# Changing a nanobody against a bacterial DUF4325 domain-containing protein

The target was a DUF4325 domain-containing protein from bacteria, possibly a single domain of it.

Target sequence: MVIKITDHVTRCHTNNDGEKIFNLIKPLIDKGNKVELSFNGIDSITSSFVNSAFIELLQYFEFSHIRSRLNFISTNKSINQIIRKRFKFETEDRQKLELREAI

Starting nanobody, numbered sequentially along the chain: QVQLQESGGGLVQPGGSLRLSCAASGSGFALYVMGWYRQDPGKGRELVALIAGGGDTVYAGSVKGRFTISRDNAKNTVYLEMSSLKPEDTAVYYCNARRRLVSGRVLDFWGQGTQVTVSS

Modelled complex:
Amino acid sequence: MVIKITDHVTRCHTNNDGEKIFNLIKPLIDKGNKVELSFNGIDSITSSFVNSAFIELLQYFEFSHIRSRLNFISTNKSINQIIRKRFKFETEDRQKLELREAI
Amino acid sequence: QVQLQESGGGLVQPGGSLRLSCAASGSGFALYVMGWYRQDPGKGRELVALIAGGGDTVYAGSVKGRFTISRDNAKNTVYLEMSSLKPEDTAVYYCNARRRLVSGRVLDFWGQGTQVTVSS
Repeated sequence: MVIKITDHVTRCHTNNDGEKIFNLIKPLIDKGNKVELSFNGIDSITSSFVNSAFIELLQYFEFSHIRSRLNFISTNKSINQIIRKRFKFETEDRQKLELREAI
Repeated sequence: QVQLQESGGGLVQPGGSLRLSCAASGSGFALYVMGWYRQDPGKGRELVALIAGGGDTVYAGSVKGRFTISRDNAKNTVYLEMSSLKPEDTAVYYCNARRRLVSGRVLDFWGQGTQVTVSS
């Protein structure tokens, strides 16, 4: 199933923008659907958008499940980098910092 | 909600070995830092070892070289392999699962504990 982001928000900047996208994709992923999310017409995104749209999915699903059901299409290097960095931090780097702080 | 169940505690002679296991229920096991703590009567719990979802570990100085923490994310299980055990290792050992959320809120869950006694 393909969802075009510009059909639902004008840009990907705020937590509210991301929440709208989250509310569209979370039920579909919950049912086990594959979702292709198109960034066509979007040049840049923010960490605030990524947090509310995608990182919030980690409250409900295993990361492996998210990766198997959610694909991003019509992206660019900047969009890919922000999404990858935010997921990497929340699934890996945060834990490394917590270990360092424990000793 | 995560529920933790320890097993493998018992009585062992000094210099002996023991393997503790902790089975976790719930989703997102790889997102939790798993740990073993221990507690003497009348004292607070002290850190023994931690392991991140990716396999990075830290140990208390008193157990380095003698204890090994490991995890199997496919089985939702964390282990503590204890060797060269000393009477001072006698304690109740607790499994812990901790996760910091994006919001900053900390989820923190504990098992019931398992007794390890090192005595002649």

All structures and outcomes here were computed by a prediction model, not measured, and real binding may differ.

## Trial 1: G28->R/L31->I

The starting nanobody served as the template, and both changes fell in its CDR1. The backbone of G28 hydrogen-bonded to the target's E62, while L31 rested against target L58 and T91 and made a backbone hydrogen bond to Q95.

The pair was predicted to weaken binding severely and was discarded. No reliable bound arrangement emerged, so there were no new contacts to inspect. Arginine restricts a backbone more than glycine does, and isoleucine branches closer to the backbone than leucine, so either could have distorted the loop.

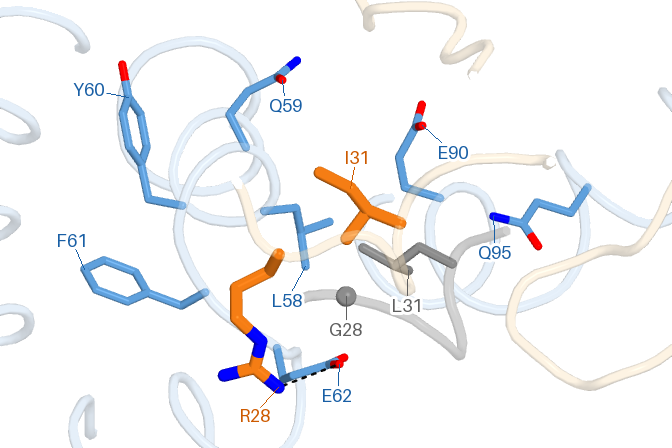
G28->R/L31->I near target L58, E62 and Q95, with old side chains in gray, new ones in orange and target residues in blue. Only one of the repeated predictions is pictured each time, with dashes for its possible hydrogen bonds; only those that persist from model to model count as bonds in the text.

## Trial 2: A52->N/R100->G

In CDR2, A52 lay against the target's Q95 and L99. In CDR3, R100 formed a salt bridge with target E98 and leaned on R94, despite their shared positive charge.

This variant was predicted to bind more weakly, and the template stayed. N52 touched target Q95 but no longer L99. The backbone of G100 hydrogen-bonded to target R94 and E98, and that of binder L101 to R94, while binder L31 lost its bond to Q95. The new backbone bonds and the relief of charge repulsion apparently did not make up for what was lost.

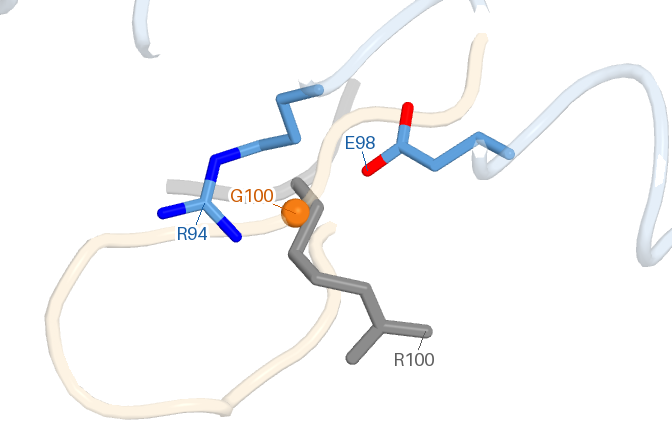
R100->G beside target R94 and E98.

## Trial 3: V33->A/R99->G

V33 in CDR1 sat against the target's Q95 and L99, and R99 in CDR3 hydrogen-bonded to the backbone of target L58.

Predicted binding weakened drastically, and neither change was kept. The model could not place the nanobody with confidence. Trimming valine removes nonpolar surface, and glycine gives up arginine's hydrogen-bonding side chain while loosening the loop, but these effects could not be separated.

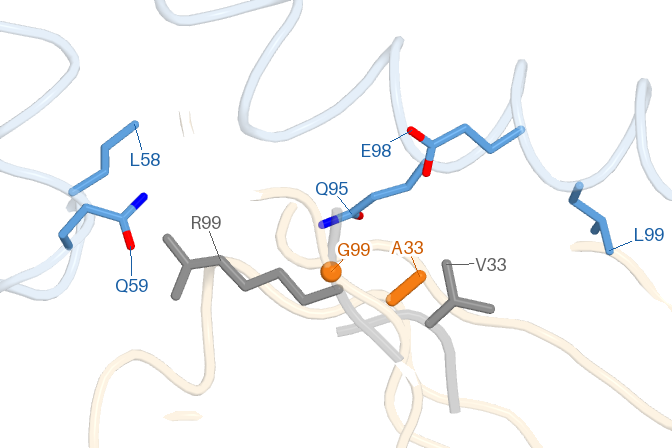
V33->A/R99->G near target L58, Q59, Q95 and L99.

## Trial 4: A52->Y/V102->A

The binder's A52 fitted against target Q95 and L99, and V102 in CDR3 touched target E90.

The result was predicted to bind far more weakly and was dropped. It yielded no dependable complex. A tyrosine ring may have been too large for alanine's space, or shortening residue 102 may have removed useful contact.

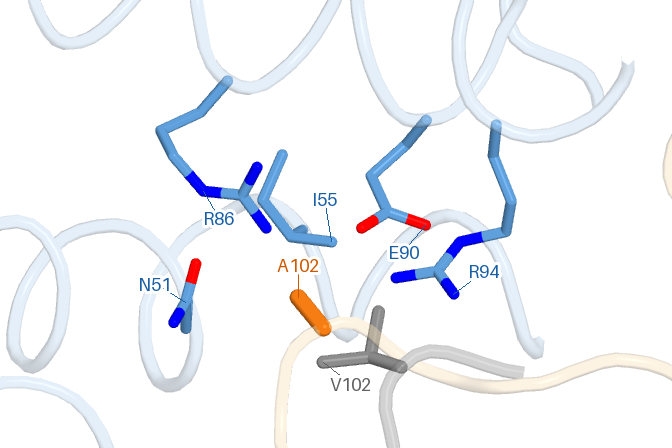
V102->A with target N51, I55, E90 and R94.

## Trial 5: A30->T/L101->T

A30 in CDR1 made a backbone hydrogen bond to the target's Q95, and L101 in CDR3 lay against target Q59.

Predicted binding was essentially unchanged, so the template remained. T30 kept the backbone bond and also touched and hydrogen-bonded to target E62. T101 only grazed target R94, and binder L50 lost contact with target L99. The gains and losses may have cancelled, or none may have mattered much.

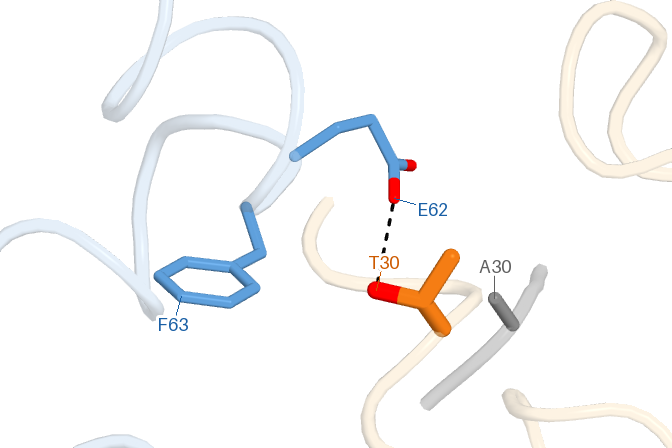
A30->T beside target E62 and F63.

## Trial 6: L31->N

This change concerned only the binder's L31, which nestled against target L58 and T91 and bonded to Q95 through its backbone.

Asparagine was predicted to weaken binding and was not retained. N31 kept the backbone bond and gained a hydrogen bond to target E62, but the packing against L58 and T91 disappeared, as did the bond from binder G28 to E62. The two side chains are similar in size, which suggests that leucine's nonpolar fit was worth more here than a polar contact.

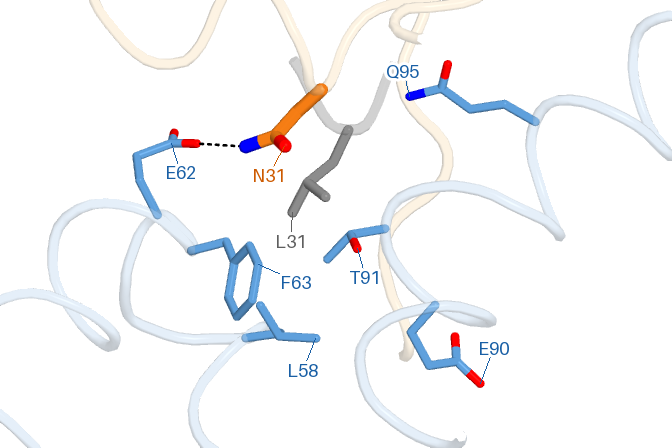
L31->N among target L58, E62, T91 and Q95.

## Trial 7: V33->L/D56->S

The binder's V33 contacted target Q95 and L99, whereas D56 in CDR2 only skimmed target K96 and L99.

Together the changes were predicted to weaken binding, leaving the template in place. L33 lay against target E98 and L99 instead of Q95, S56 just brushed L99, and binder V102 gained contact with target N51. The longer leucine may have shifted the fit, or removing aspartate may have cost a weak attraction to target K96.

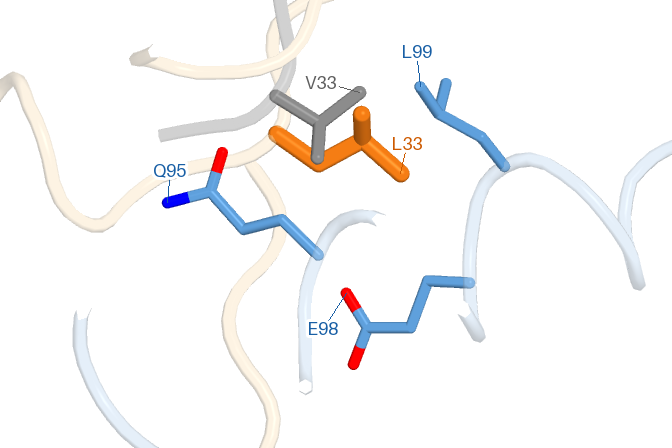
V33->L beside target Q95, E98 and L99.

## Trial 8: V102->H

The binder's V102 offered a short, nonpolar side chain to the target's acidic E90.

With histidine there, the nanobody was predicted to bind more tightly, and it became the new template. H102 lay against target I55 and hydrogen-bonded to E56, in place of the E90 contact. Histidine combines a flat ring with polar nitrogens, which probably suited a helix that presents a hydrophobic residue next to an acidic one.

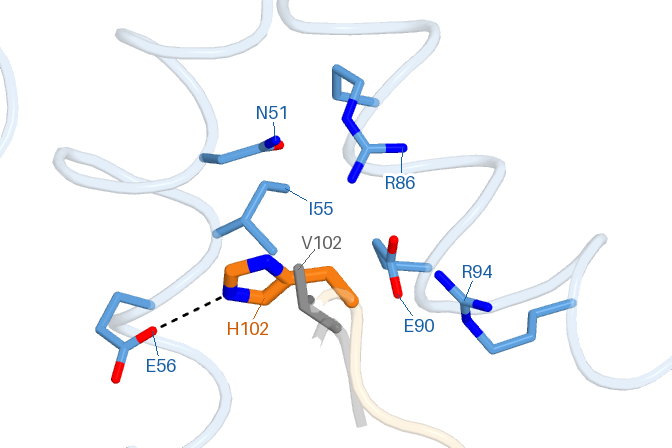
V102->H with target I55, E56 and E90.

## Trial 9: Y32->V

In the template, now carrying H102, Y32 of CDR1 made only glancing contact with the target's Q95.

Valine was predicted to weaken binding, so tyrosine stayed. V32 brushed target Q95 just as lightly, but neighbouring L31 lost its backbone hydrogen bond to that residue. Tyrosine may have helped hold CDR1 in shape, since a side chain can support an interface while hardly touching the target.

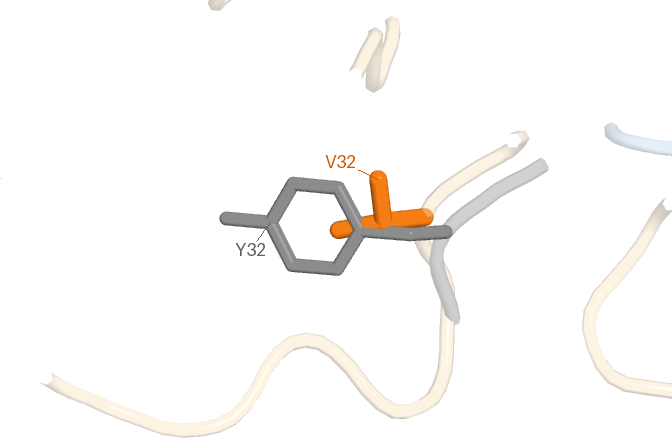
Y32->V, with no target residue close enough to be drawn.

## Trial 10: L31->P/G53->Y

The binder's L31 sat against target L58 and T91, and both it and G53 of CDR2 made backbone hydrogen bonds to target Q95.

This combination was predicted to bind much more weakly and was set aside. P31 and Y53 preserved the contacts of the residues they replaced, yet binder G28 lost its bond to target E62 and binder A30 its bond to Q95. Proline's rigid ring could have reshaped CDR1, or tyrosine could have crowded the adjacent loops.

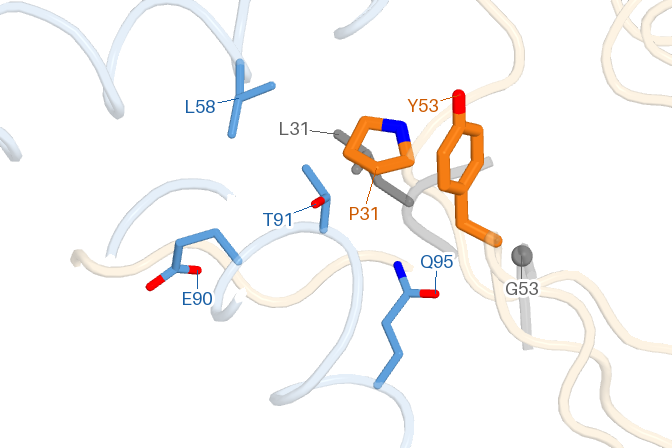
L31->P/G53->Y near target L58, T91 and Q95.

## Trial 11: A30->Q/L101->Q

The backbone of binder A30 bonded to target Q95, while L101 only grazed target Q59 and R94 in this template.

The two glutamines were predicted to weaken binding and were not carried forward. Q30 kept the backbone bond, and Q101 gained a hydrogen bond to target Q59. The contacts did not explain the decline, although an exposed hydrogen bond often adds little because water can satisfy the same groups.

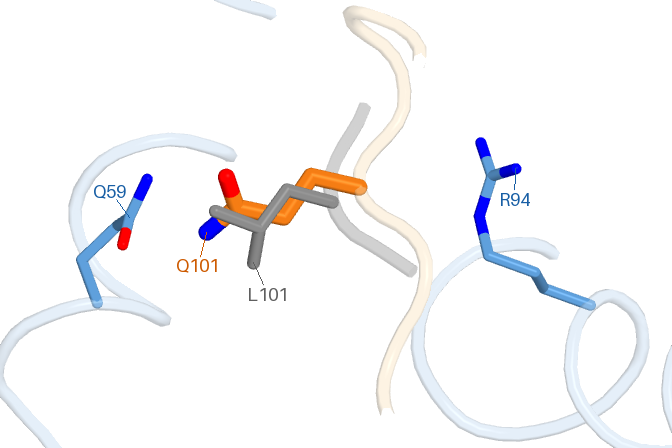
L101->Q beside target Q59 and R94.

## Trial 12: Y32->F/G53->L

The binder's Y32 lightly touched target Q95, to which G53 hydrogen-bonded through its backbone.

Weaker binding was predicted, and the template was kept. F32 and L53 reproduced those contacts. Elsewhere, binder L50 lost contact with target L99, and binder R100 stopped leaning on target R94 while gaining a backbone bond to E98. These distant effects suggested a shift in how the nanobody sat, which could have come from losing tyrosine's hydroxyl or from adding bulk at position 53.

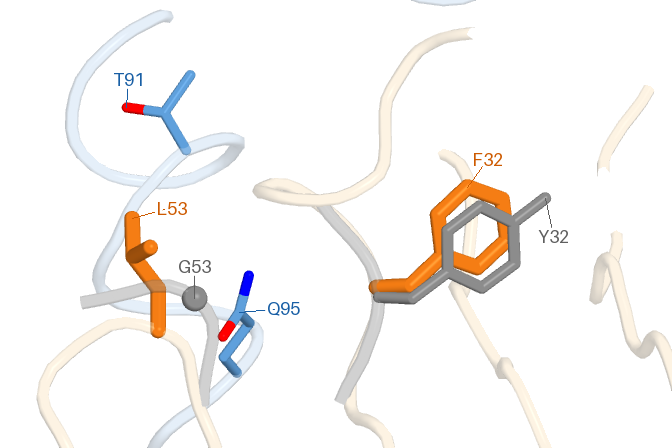
Y32->F/G53->L near target T91 and Q95.

## Trial 13: Y59->L

The binder's Y59, in CDR2, had no persistent contact with the target.

Leucine made little difference to predicted binding and was not adopted. It too stayed clear of the target, which probably explained why the position tolerated the swap.

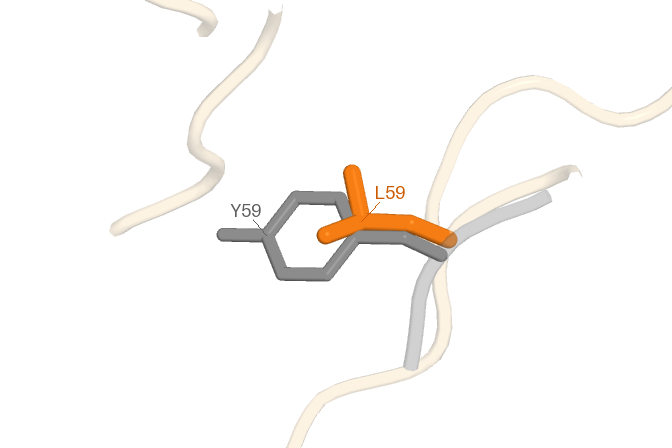
Y59->L, with no target residue near enough to appear.

## Trial 14: R99->I

The binder's R99 had originally hydrogen-bonded to the backbone of target L58, but in this template it only brushed L58 and Q59.

The change was predicted to weaken binding sharply, and arginine remained. The model found no convincing bound structure, as with the pair containing R99->G. Such light contacts did not account for so large an effect. Arginine's length or charge may have supported the shape of CDR3 or its approach to the acidic surface nearby.

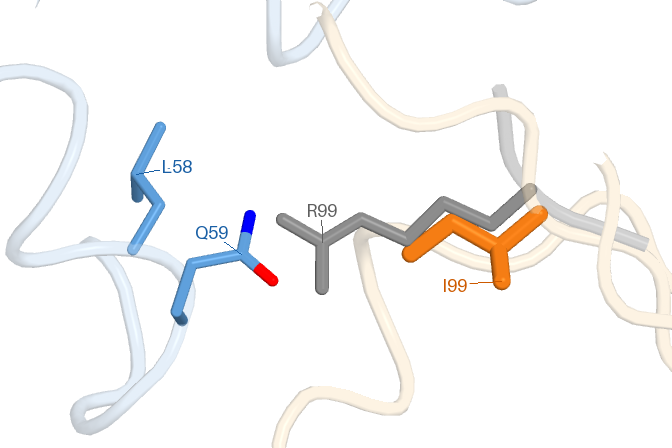
R99->I beside target L58 and Q59.

## Trial 15: L101->V

The binder's L101 lay at the edge of contact with target Q59 and R94.

The valine variant was predicted to bind about as tightly as the template, which stayed. V101 skimmed the same target residues. With so little contact to lose, a shorter hydrophobic side chain apparently served equally well.

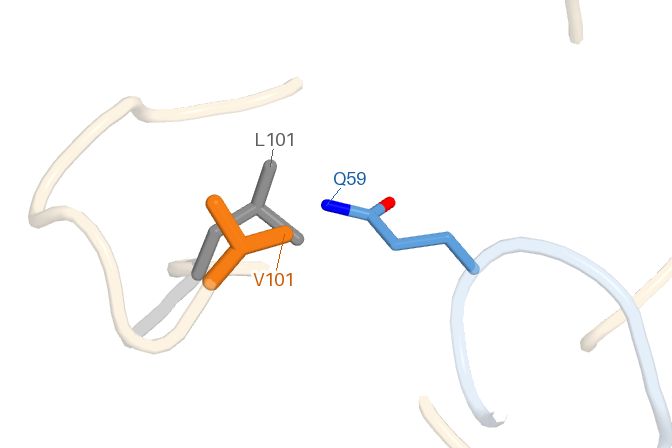
L101->V beside target Q59.

## Trial 16: T57->A/H102->Y

T57 in CDR2 just reached the target's L99, while H102 in CDR3 rested on target I55 and hydrogen-bonded to E56.

This pair was predicted to strengthen binding and became the template. Y102 kept the I55 and E56 contacts, and also lay against target N51 and hydrogen-bonded to its backbone. Binder L101 settled against target Q59, and A57 still only grazed L99. Tyrosine's longer reach and hydroxyl offered a plausible explanation, but neither change was tested alone.

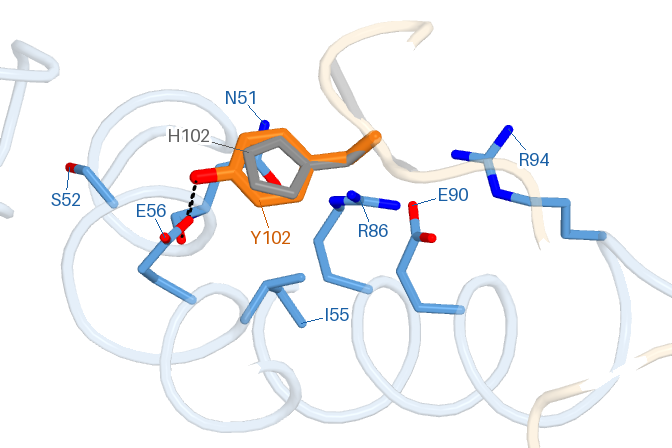
H102->Y with target N51, S52, I55 and E56.

## The final design and what the target favors

The best design differed from the start by T57->A/V102->Y. It was predicted to bind far more tightly than the starting nanobody, with a confidently modelled interface.

Final sequence: QVQLQESGGGLVQPGGSLRLSCAASGSGFALYVMGWYRQDPGKGRELVALIAGGGDAVYAGSVKGRFTISRDNAKNTVYLEMSSLKPEDTAVYYCNARRRLYSGRVLDFWGQGTQVTVSS

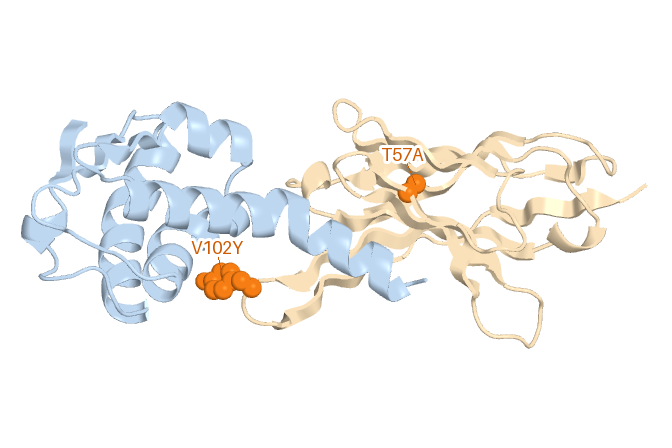
The whole final complex, with the target in pale blue, the binder in pale orange and the side chains that differ from the start as orange spheres.

The predictions favored a ring with hydrogen-bonding ability at binder position 102, able to cover target I55 and reach E56. Histidine helped on its own, and tyrosine, alongside A57, extended the contact to target N51.

The rest of the interface centred on the target helix bearing R94, Q95, E98 and L99. Binder A30 and G53 held Q95 through their backbones, R100 lay along R94, and V33, L50, A52 and V58 formed a nonpolar surface around target L99. Nearby, binder G28 bonded to target E62, and L31 covered target L58 and T91.

The predictions supported keeping leucine at binder position 31, tyrosine at 32 and arginine at 99, each of which resisted a single change even though the last two scarcely touched the target. They also favored leaving G28, V33, A52, G53 and R100 alone, though these were only changed in pairs. Binder positions 59 and 101 tolerated leucine and valine, respectively. The moves to avoid in these models were trading nonpolar packing for an extra hydrogen bond and, less certainly, putting bulky residues at the binder's small positions 28, 52 and 53.